# A minibinder against a Rhodococcus DUF3846 protein

The target was a DUF3846 domain-containing protein from Rhodococcus: MDEEVLDRGLNLAPHPETQVHPTREDTTMRSLVQVIVIPADPQFPAFKASIEKGDYRAYRKVVGGPFECIDLDDPNVTLFCNEEGKLIGGEFNPRATTLLWTSTPVWRGRDVICGDVVLAGQPDDEGSTTSVPEELITDIFRSETFLVEHKDPEDGEAELVAALHCDYWAALFEAIHLIDARRWEGTVRVVAA

The starting binder was a 63-residue minibinder: VTLIEVLKLIAEYQRLAKEDGLTPEEAFKKYGKLYEETKKSRKEYKKEALEKNGRRFGFRFRQ

In silico complex, binder last:
């Protein structure tokens, strides 16, 4: 019944031994969250992993030290990266940086993410980290056709362009090219077709 | 070599590796030169970002 104090987003109420009884193994199996690991080195693919709910030591292991969190709206995830990645010789992470830039216009061309990255779902109503959205898993690992969507920041008008027969990361890299070529200032996402 | 060109080279490298059915090590041996050519630029962008924005993004960031 001991709770992890290190987990501020999962700062659960304490206790006790009577709660042990009805669902111990089911609760343990249901305590796993699905995450996506994005290695900085592009010779290694992004991959799925399971992390025990509240086990922020696992996140620290992947990123190689203390982490910071960046919340993205679309995709709806929390991005975990090393808080000192730019200092400690962490390798520039092109896939994570591209994801940051497509989703967050203010950072385009201005900052980079370094080191290995973990994507998880944003915290639920109880402050607990959740699994990445199933749509994102499908997009990254299964989808083979994408459109690029730009949403104009002033009037909110959406424009869908490019039918791309490629994997998710190639679509996302093309989205960055389109942002640059068309001088898009609004949000951009790739949409599985 | 711009950062966008770096990203495009990485996408092409990964596409070729997938098309050839290569392991990560085989892909790096065959096509890794494309990525290695960007090493200086990648270090420069990291240094520039550190100088402009500091070591961290902040605790939470919403769009």

The site combined exposed hydrophobic side chains with polar loops. The binder's first helix lay against target Phe92, Pro94, Trp101, Phe173 and Ile176 and reached the loop carrying Pro42, Gln43 and Phe44. Its second helix ran from that loop past target Glu91 and Lys86, and its tail extended toward Glu68, Ile70 and Trp107. All structures and binding outcomes here were computed, not measured.

The starting design served as the first lead, and each mutant was made from the current lead and compared with it.

## Tyrosine 13 to serine

Swapped into the current lead, tyrosine 13 to serine impaired predicted binding. Tyr13, on the first helix, had rested against target Pro42 and Gln43, and the mutant could not be placed reliably. A ring offers proline a broad packing face, which serine was probably too small to replace.

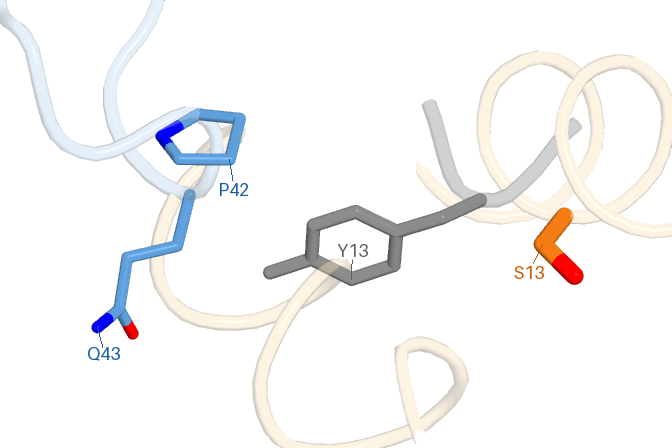
Tyrosine 13 to serine beside target Pro42 and Gln43, with the old side chain gray, the new one orange and target residues blue. In every panel, a dashed line is a polar contact in that particular model; some don't hold up in repeat predictions, and the text doesn't count them.

## Proline 24 to threonine

Relative to the current lead, proline 24 to threonine made the modelled interaction weaker. Pro24, on the second helix, had packed against target Phe44, and no dependable complex emerged with threonine. Proline sits well on aromatic rings and also restrains the backbone, so either property may have been missed.

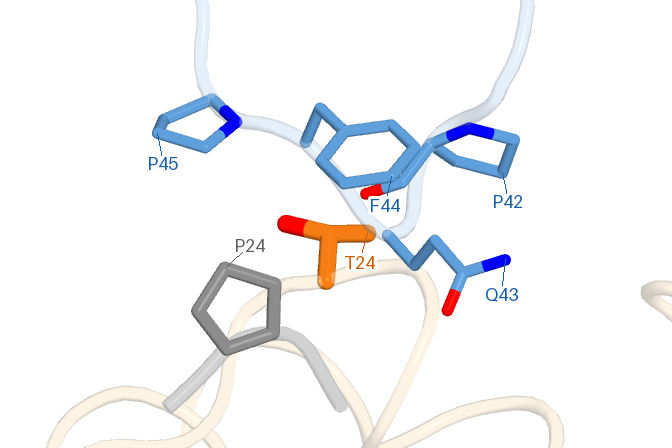
Proline 24 to threonine near target Pro42, Gln43, Phe44 and Pro45.

## Leucine 7 to glutamine, asparagine 53 to glutamine, phenylalanine 61 to lysine

Together, leucine 7 to glutamine, asparagine 53 to glutamine and phenylalanine 61 to lysine were a large predicted loss for binding. Leu7 had nestled among target Pro94, Phe173 and Ile176. Asn53 had hydrogen-bonded to target Asp111 and the Arg110 backbone, while Phe61 in the tail lay on target Ile70, Thr104, Val106 and Trp107.

The mutant's position was uncertain. Putting polar groups on two largely hydrophobic patches was a plausible cause, though no single substitution could be blamed.

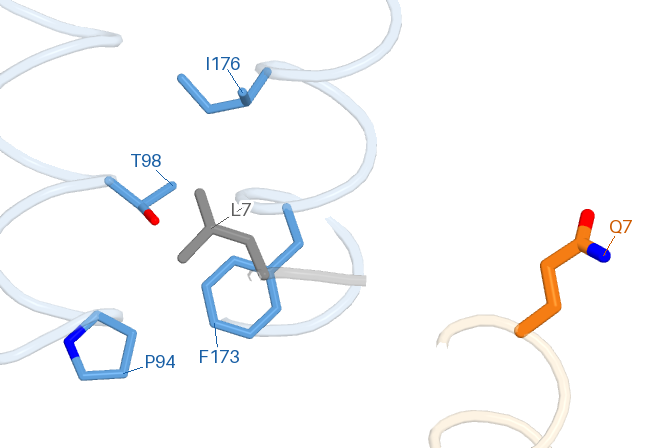
Leucine 7 to glutamine among target Pro94, Thr98, Phe173 and Ile176.

## Proline 24 to asparagine

When proline 24 to asparagine was introduced, the computed complex was weaker. Again there was no trustworthy arrangement to show what replaced the contact with target Phe44. Two differently shaped polar residues had now fared alike, suggesting that proline's nonpolar ring or rigidity mattered.

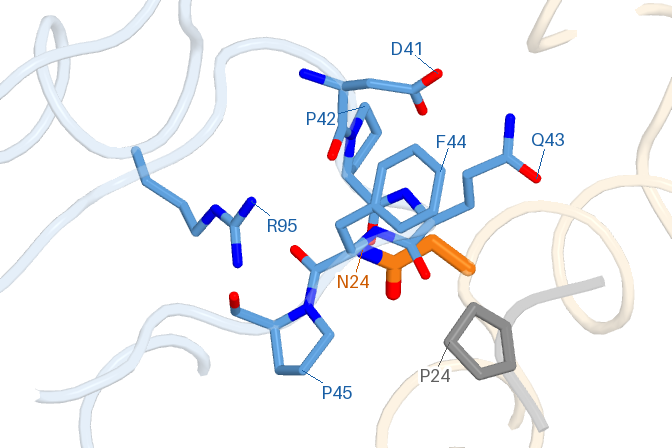
Proline 24 to asparagine near target residues Asp41 to Pro45 and Arg95.

## Arginine 42 to tyrosine, alanine 49 to serine, arginine 60 to leucine

The mutant combining arginine 42 to tyrosine, alanine 49 to serine and arginine 60 to leucine was predicted to perform far worse than the current lead. Binder Arg42, on the second helix, had formed a salt bridge with target Glu91 and leaned on Phe92. Ala49 had touched target Asp111, and Arg60 had paired with target Asp71 while packing on Cys69.

No clear binding mode remained. Removing both positive charges may have hurt against this acidic target, but the effects could not be separated.

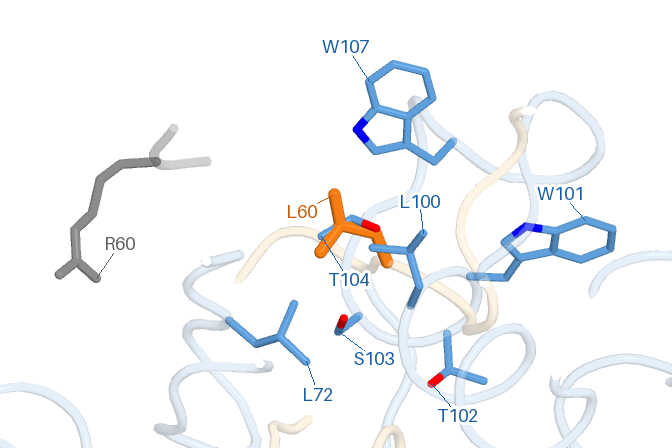
Arginine 60 to leucine, with target Leu72, Leu100, Trp101, Thr104 and Trp107 among the residues drawn.

## Leucine 7 to tyrosine, phenylalanine 57 to leucine, phenylalanine 59 to tyrosine

Leucine 7 to tyrosine, phenylalanine 57 to leucine and phenylalanine 59 to tyrosine appeared jointly detrimental to predicted binding. In the tail, Phe57 had packed against a patch including target Ile70, Leu100, Trp107 and Ile113, whereas Phe59 only grazed target Cys69 and Ile70.

The mutant could not be positioned with confidence. Tyrosine may have suited Leu7's hydrophobic niche poorly, or leucine may have covered less than Phe57 did; neither was tested alone.

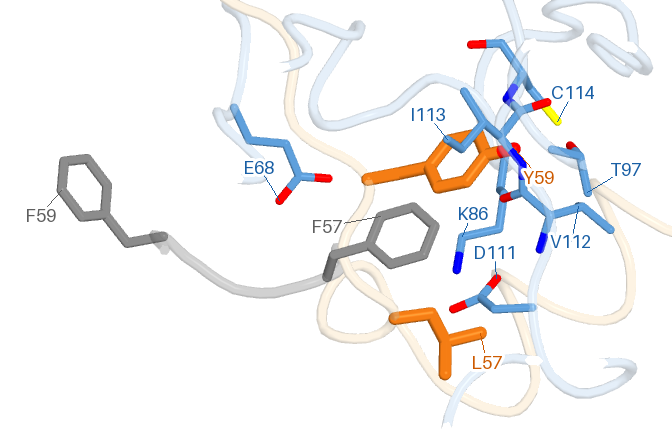
Phenylalanine 57 to leucine and phenylalanine 59 to tyrosine, shown with target Glu68, Lys86, Thr97 and Asp111 to Cys114.

## Arginine 42 to leucine, tyrosine 45 to aspartate, arginine 60 to valine

Swapping in arginine 42 to leucine, tyrosine 45 to aspartate and arginine 60 to valine impaired modelled binding. The arginines' salt bridges to target Glu91 and Asp71 were no longer possible, and Tyr45, which had brushed target Val112 from the second helix, became an acid. The complex was poorly defined, and the shift toward negative charge was only one possible explanation.

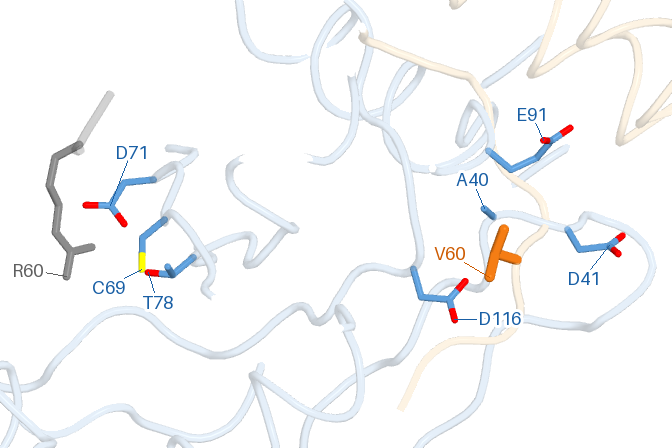
Arginine 60 to valine, with target Cys69, Asp71 and Thr78 among the residues drawn.

## Phenylalanine 28 to leucine, arginine 42 to methionine, glycine 58 to serine

Relative to the current lead, phenylalanine 28 to leucine, arginine 42 to methionine and glycine 58 to serine made the predicted interaction much stronger. This mutant became the current lead.

Leu28 packed on target Gln43 as phenylalanine had. Met42 gave up the salt bridge but lay against target Pro42, Glu91, Phe92 and Pro94, a mostly nonpolar recess suited to a flexible hydrophobic chain. Ser58 lacked glycine's backbone hydrogen bond to target Glu68 and made no persistent contact.

The binder also shifted. Its Lys39 now formed salt bridges with target Asp41 and Glu91 and packed on Pro42, while binder Lys46 and Gly54 lost contacts with target Lys86, and Asn53 stopped packing on target Asp111. Methionine filling the recess while lysine took over the charge pairing was an attractive reading, but the gain belonged to the three substitutions together.

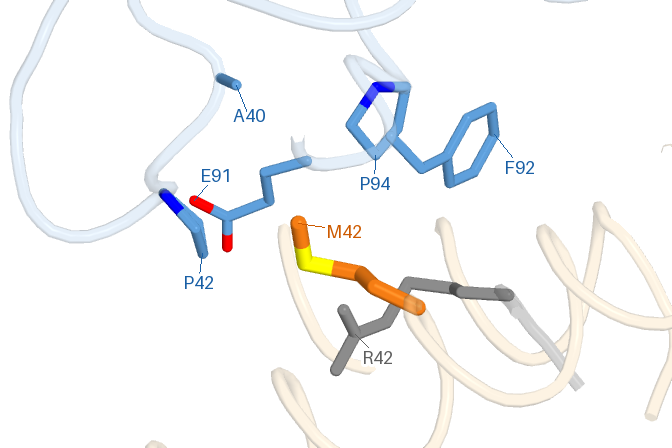
Arginine 42 to methionine among target Ala40, Pro42, Glu91, Phe92 and Pro94.

## Glutamine 14 to alanine

Glutamine 14 to alanine was a large loss for predicted binding. From the first helix, Gln14 had hydrogen-bonded to the backbone of target Pro42, which alanine's methyl group cannot do. The mutant had no reliable placement, suggesting that this directional bond helped hold the helix against the loop.

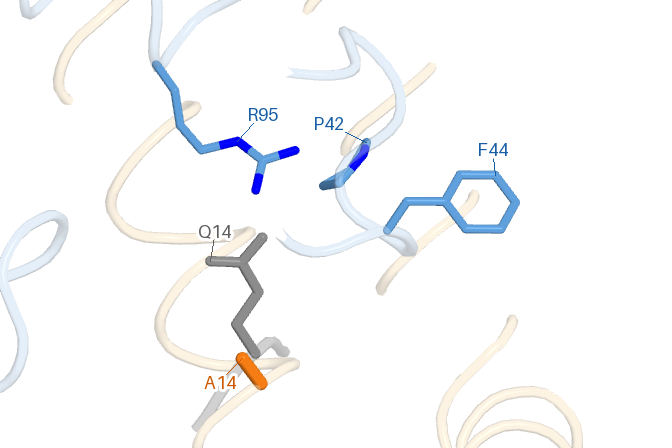
Glutamine 14 to alanine near target Pro42, Phe44 and Arg95.

## Tyrosine 45 to threonine

When tyrosine 45 to threonine was introduced, the modelled complex was much weaker. Tyr45 packed on target Phe92 in the current lead, and threonine still did. Elsewhere, binder Tyr35 lost its hydrogen bond to target Gln43, while binder Ile4, Val6 and Tyr35 gained packing on target Ile176, Pro94 and Pro42, respectively.

These contacts did not readily explain so large a drop. Threonine's smaller surface and poorer fit to a helix may have contributed.

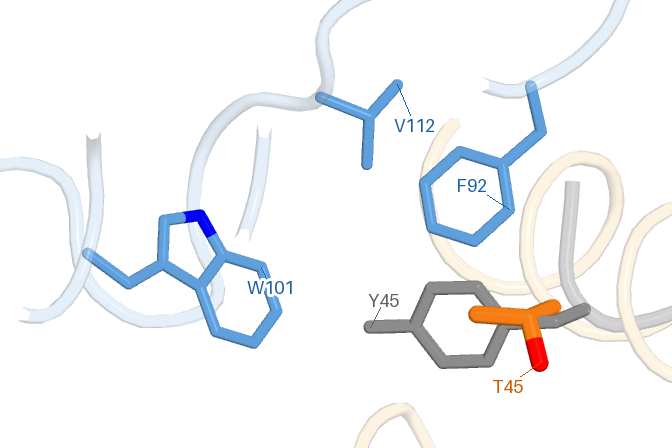
Tyrosine 45 to threonine beside target Phe92, Trp101 and Val112.

## Alanine 49 to leucine

Against the target, the alanine 49 to leucine mutant was predicted to perform on par with the current lead. Ala49, on the second helix, only skimmed target Val112, whereas leucine packed against Trp101, Gly109 and Val112. There was evidently room for it, but the added contact brought no clear benefit, and alanine was kept.

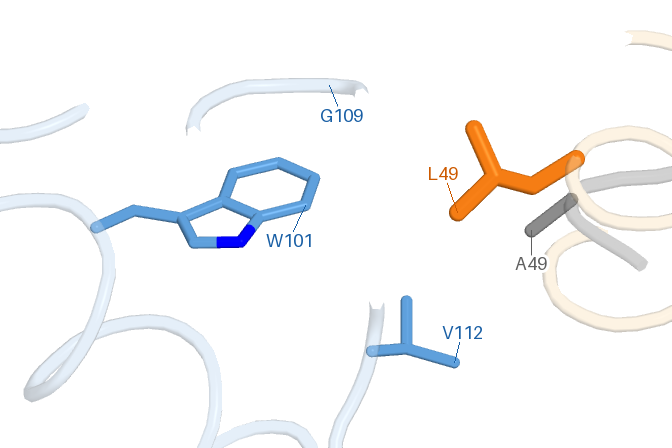
Alanine 49 to leucine near target Trp101, Gly109 and Val112.

## Valine 6 to glutamate

Valine 6 to glutamate appeared strongly detrimental to computed binding. Val6, on the first helix, had made only glancing contact with target Phe92, yet the mutant found no convincing orientation. Even a lightly engaged position may be too enclosed for a longer, charged side chain, since a carboxylate is costly to strip of water.

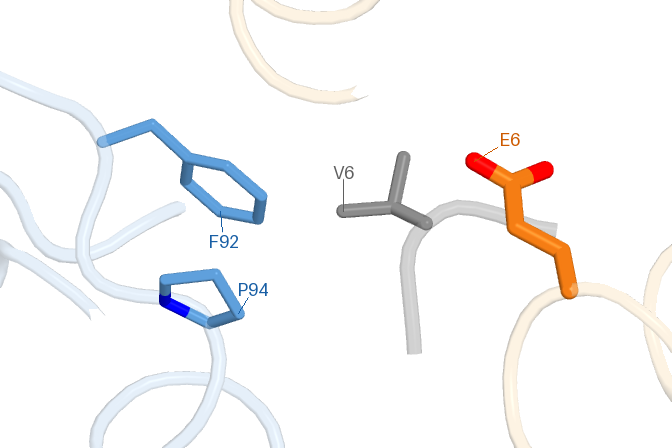
Valine 6 to glutamate beside target Phe92 and Pro94.

## Valine 6 to phenylalanine, proline 24 to glutamate, methionine 42 to valine

Swapped in together, valine 6 to phenylalanine, proline 24 to glutamate and methionine 42 to valine severely impaired predicted binding. The mutant's contacts could not be established. Phenylalanine might have crowded target Phe92, glutamate removed the proline that met target Phe44, and valine probably lacked methionine's reach toward target Pro42 and Pro94. Any of these could have contributed.

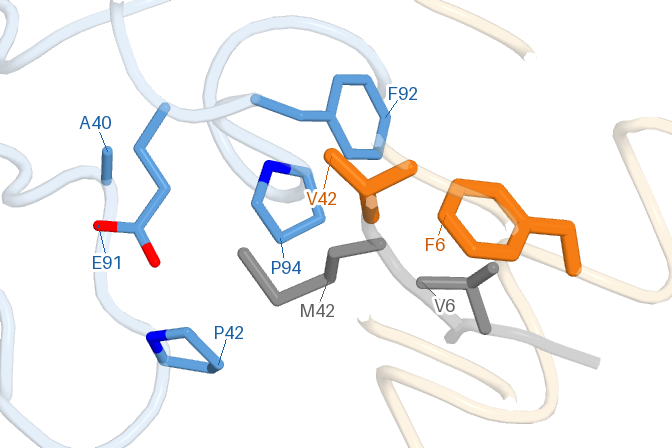
Methionine 42 to valine and valine 6 to phenylalanine near target Ala40, Pro42, Glu91, Phe92 and Pro94.

## Leucine 3 to phenylalanine

Relative to the current lead, leucine 3 to phenylalanine made the predicted interaction stronger, and this mutant became the current lead. Leu3, early in the first helix, had packed on target Phe92 and Trp101. Phenylalanine kept both and also reached Pro94, Thr97 and Thr98. The larger ring probably filled this aromatic-lined hollow more completely.

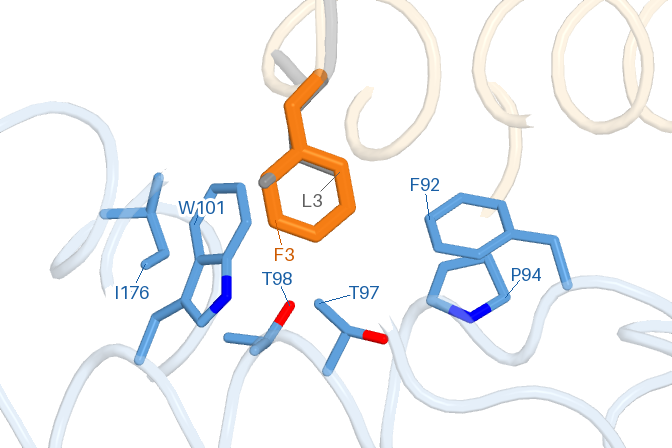
Leucine 3 to phenylalanine among target Phe92, Pro94, Thr97, Thr98, Trp101 and Ile176.

## Phenylalanine 59 to isoleucine

Phenylalanine 59 to isoleucine was essentially binding-neutral in the prediction. Phe59 in the tail had no lasting target contact, while isoleucine packed on target Ile70 and Trp107. Binder Ile4 also gained contact with target Asp180, and binder Lys39 lost its packing on target Pro42. The changes may have offset one another, and phenylalanine was retained.

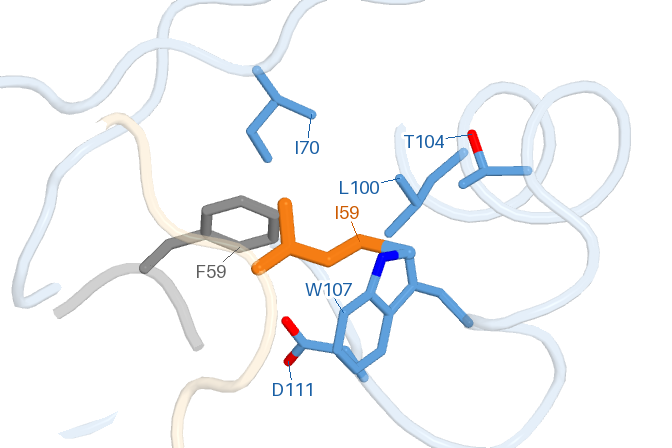
Phenylalanine 59 to isoleucine near target Ile70, Leu100, Thr104, Trp107 and Asp111.

## The resulting design and what the target favored

The best design carried leucine 3 to phenylalanine, phenylalanine 28 to leucine, arginine 42 to methionine and glycine 58 to serine. It had a confidently modelled interface and was predicted to bind far better than the start.

Its sequence was: VTFIEVLKLIAEYQRLAKEDGLTPEEALKKYGKLYEETKKSMKEYKKEALEKNGRRFSFRFRQ

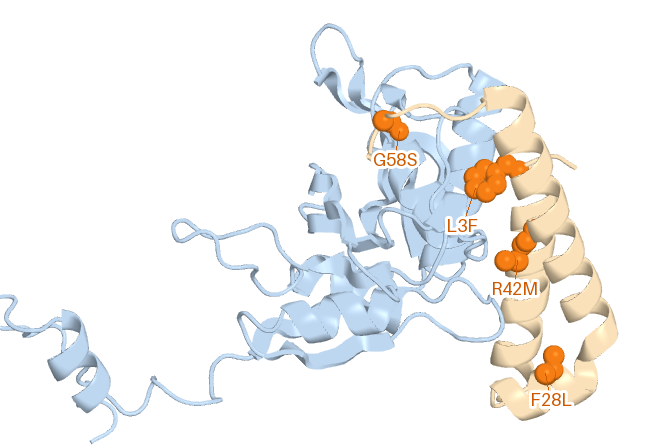
The final complex, with the target pale blue, the binder pale orange and side chains that differ from the start as orange spheres.

The predictions favored a hydrophobic core carried by the two helices. Binder position 3 preferred phenylalanine to leucine between target Phe92 and Trp101, while Leu7 and Ile10 covered target Pro94 and Phe173. Flexible Met42 lay between target Pro42 and Phe92, though its benefit was never isolated, and position 45 preferred tyrosine to threonine beside Phe92.

Along the target's Asp41 to Phe44 loop, the predictions favored an aromatic at binder position 13, a hydrogen-bonding glutamine at 14 and proline at 24. Binder Tyr35 added hydrogen bonds to target Asp41 and Gln43, and Lys39 paired with target Asp41 and Glu91.

The substitutions to avoid were those that shrank binder Tyr13, Gln14 or Tyr45, put polar residues at 24, or placed an acid at 6. Extra hydrophobic contact at 49 or 59 offered no predicted advantage. The tail ended up only lightly engaged, with Ser58 on target Trp107 and Arg60 close to the like charge of target Lys86, so the predictions pointed mainly to close packing around target Phe92 and Pro94, supported by polar contacts to the neighboring loops.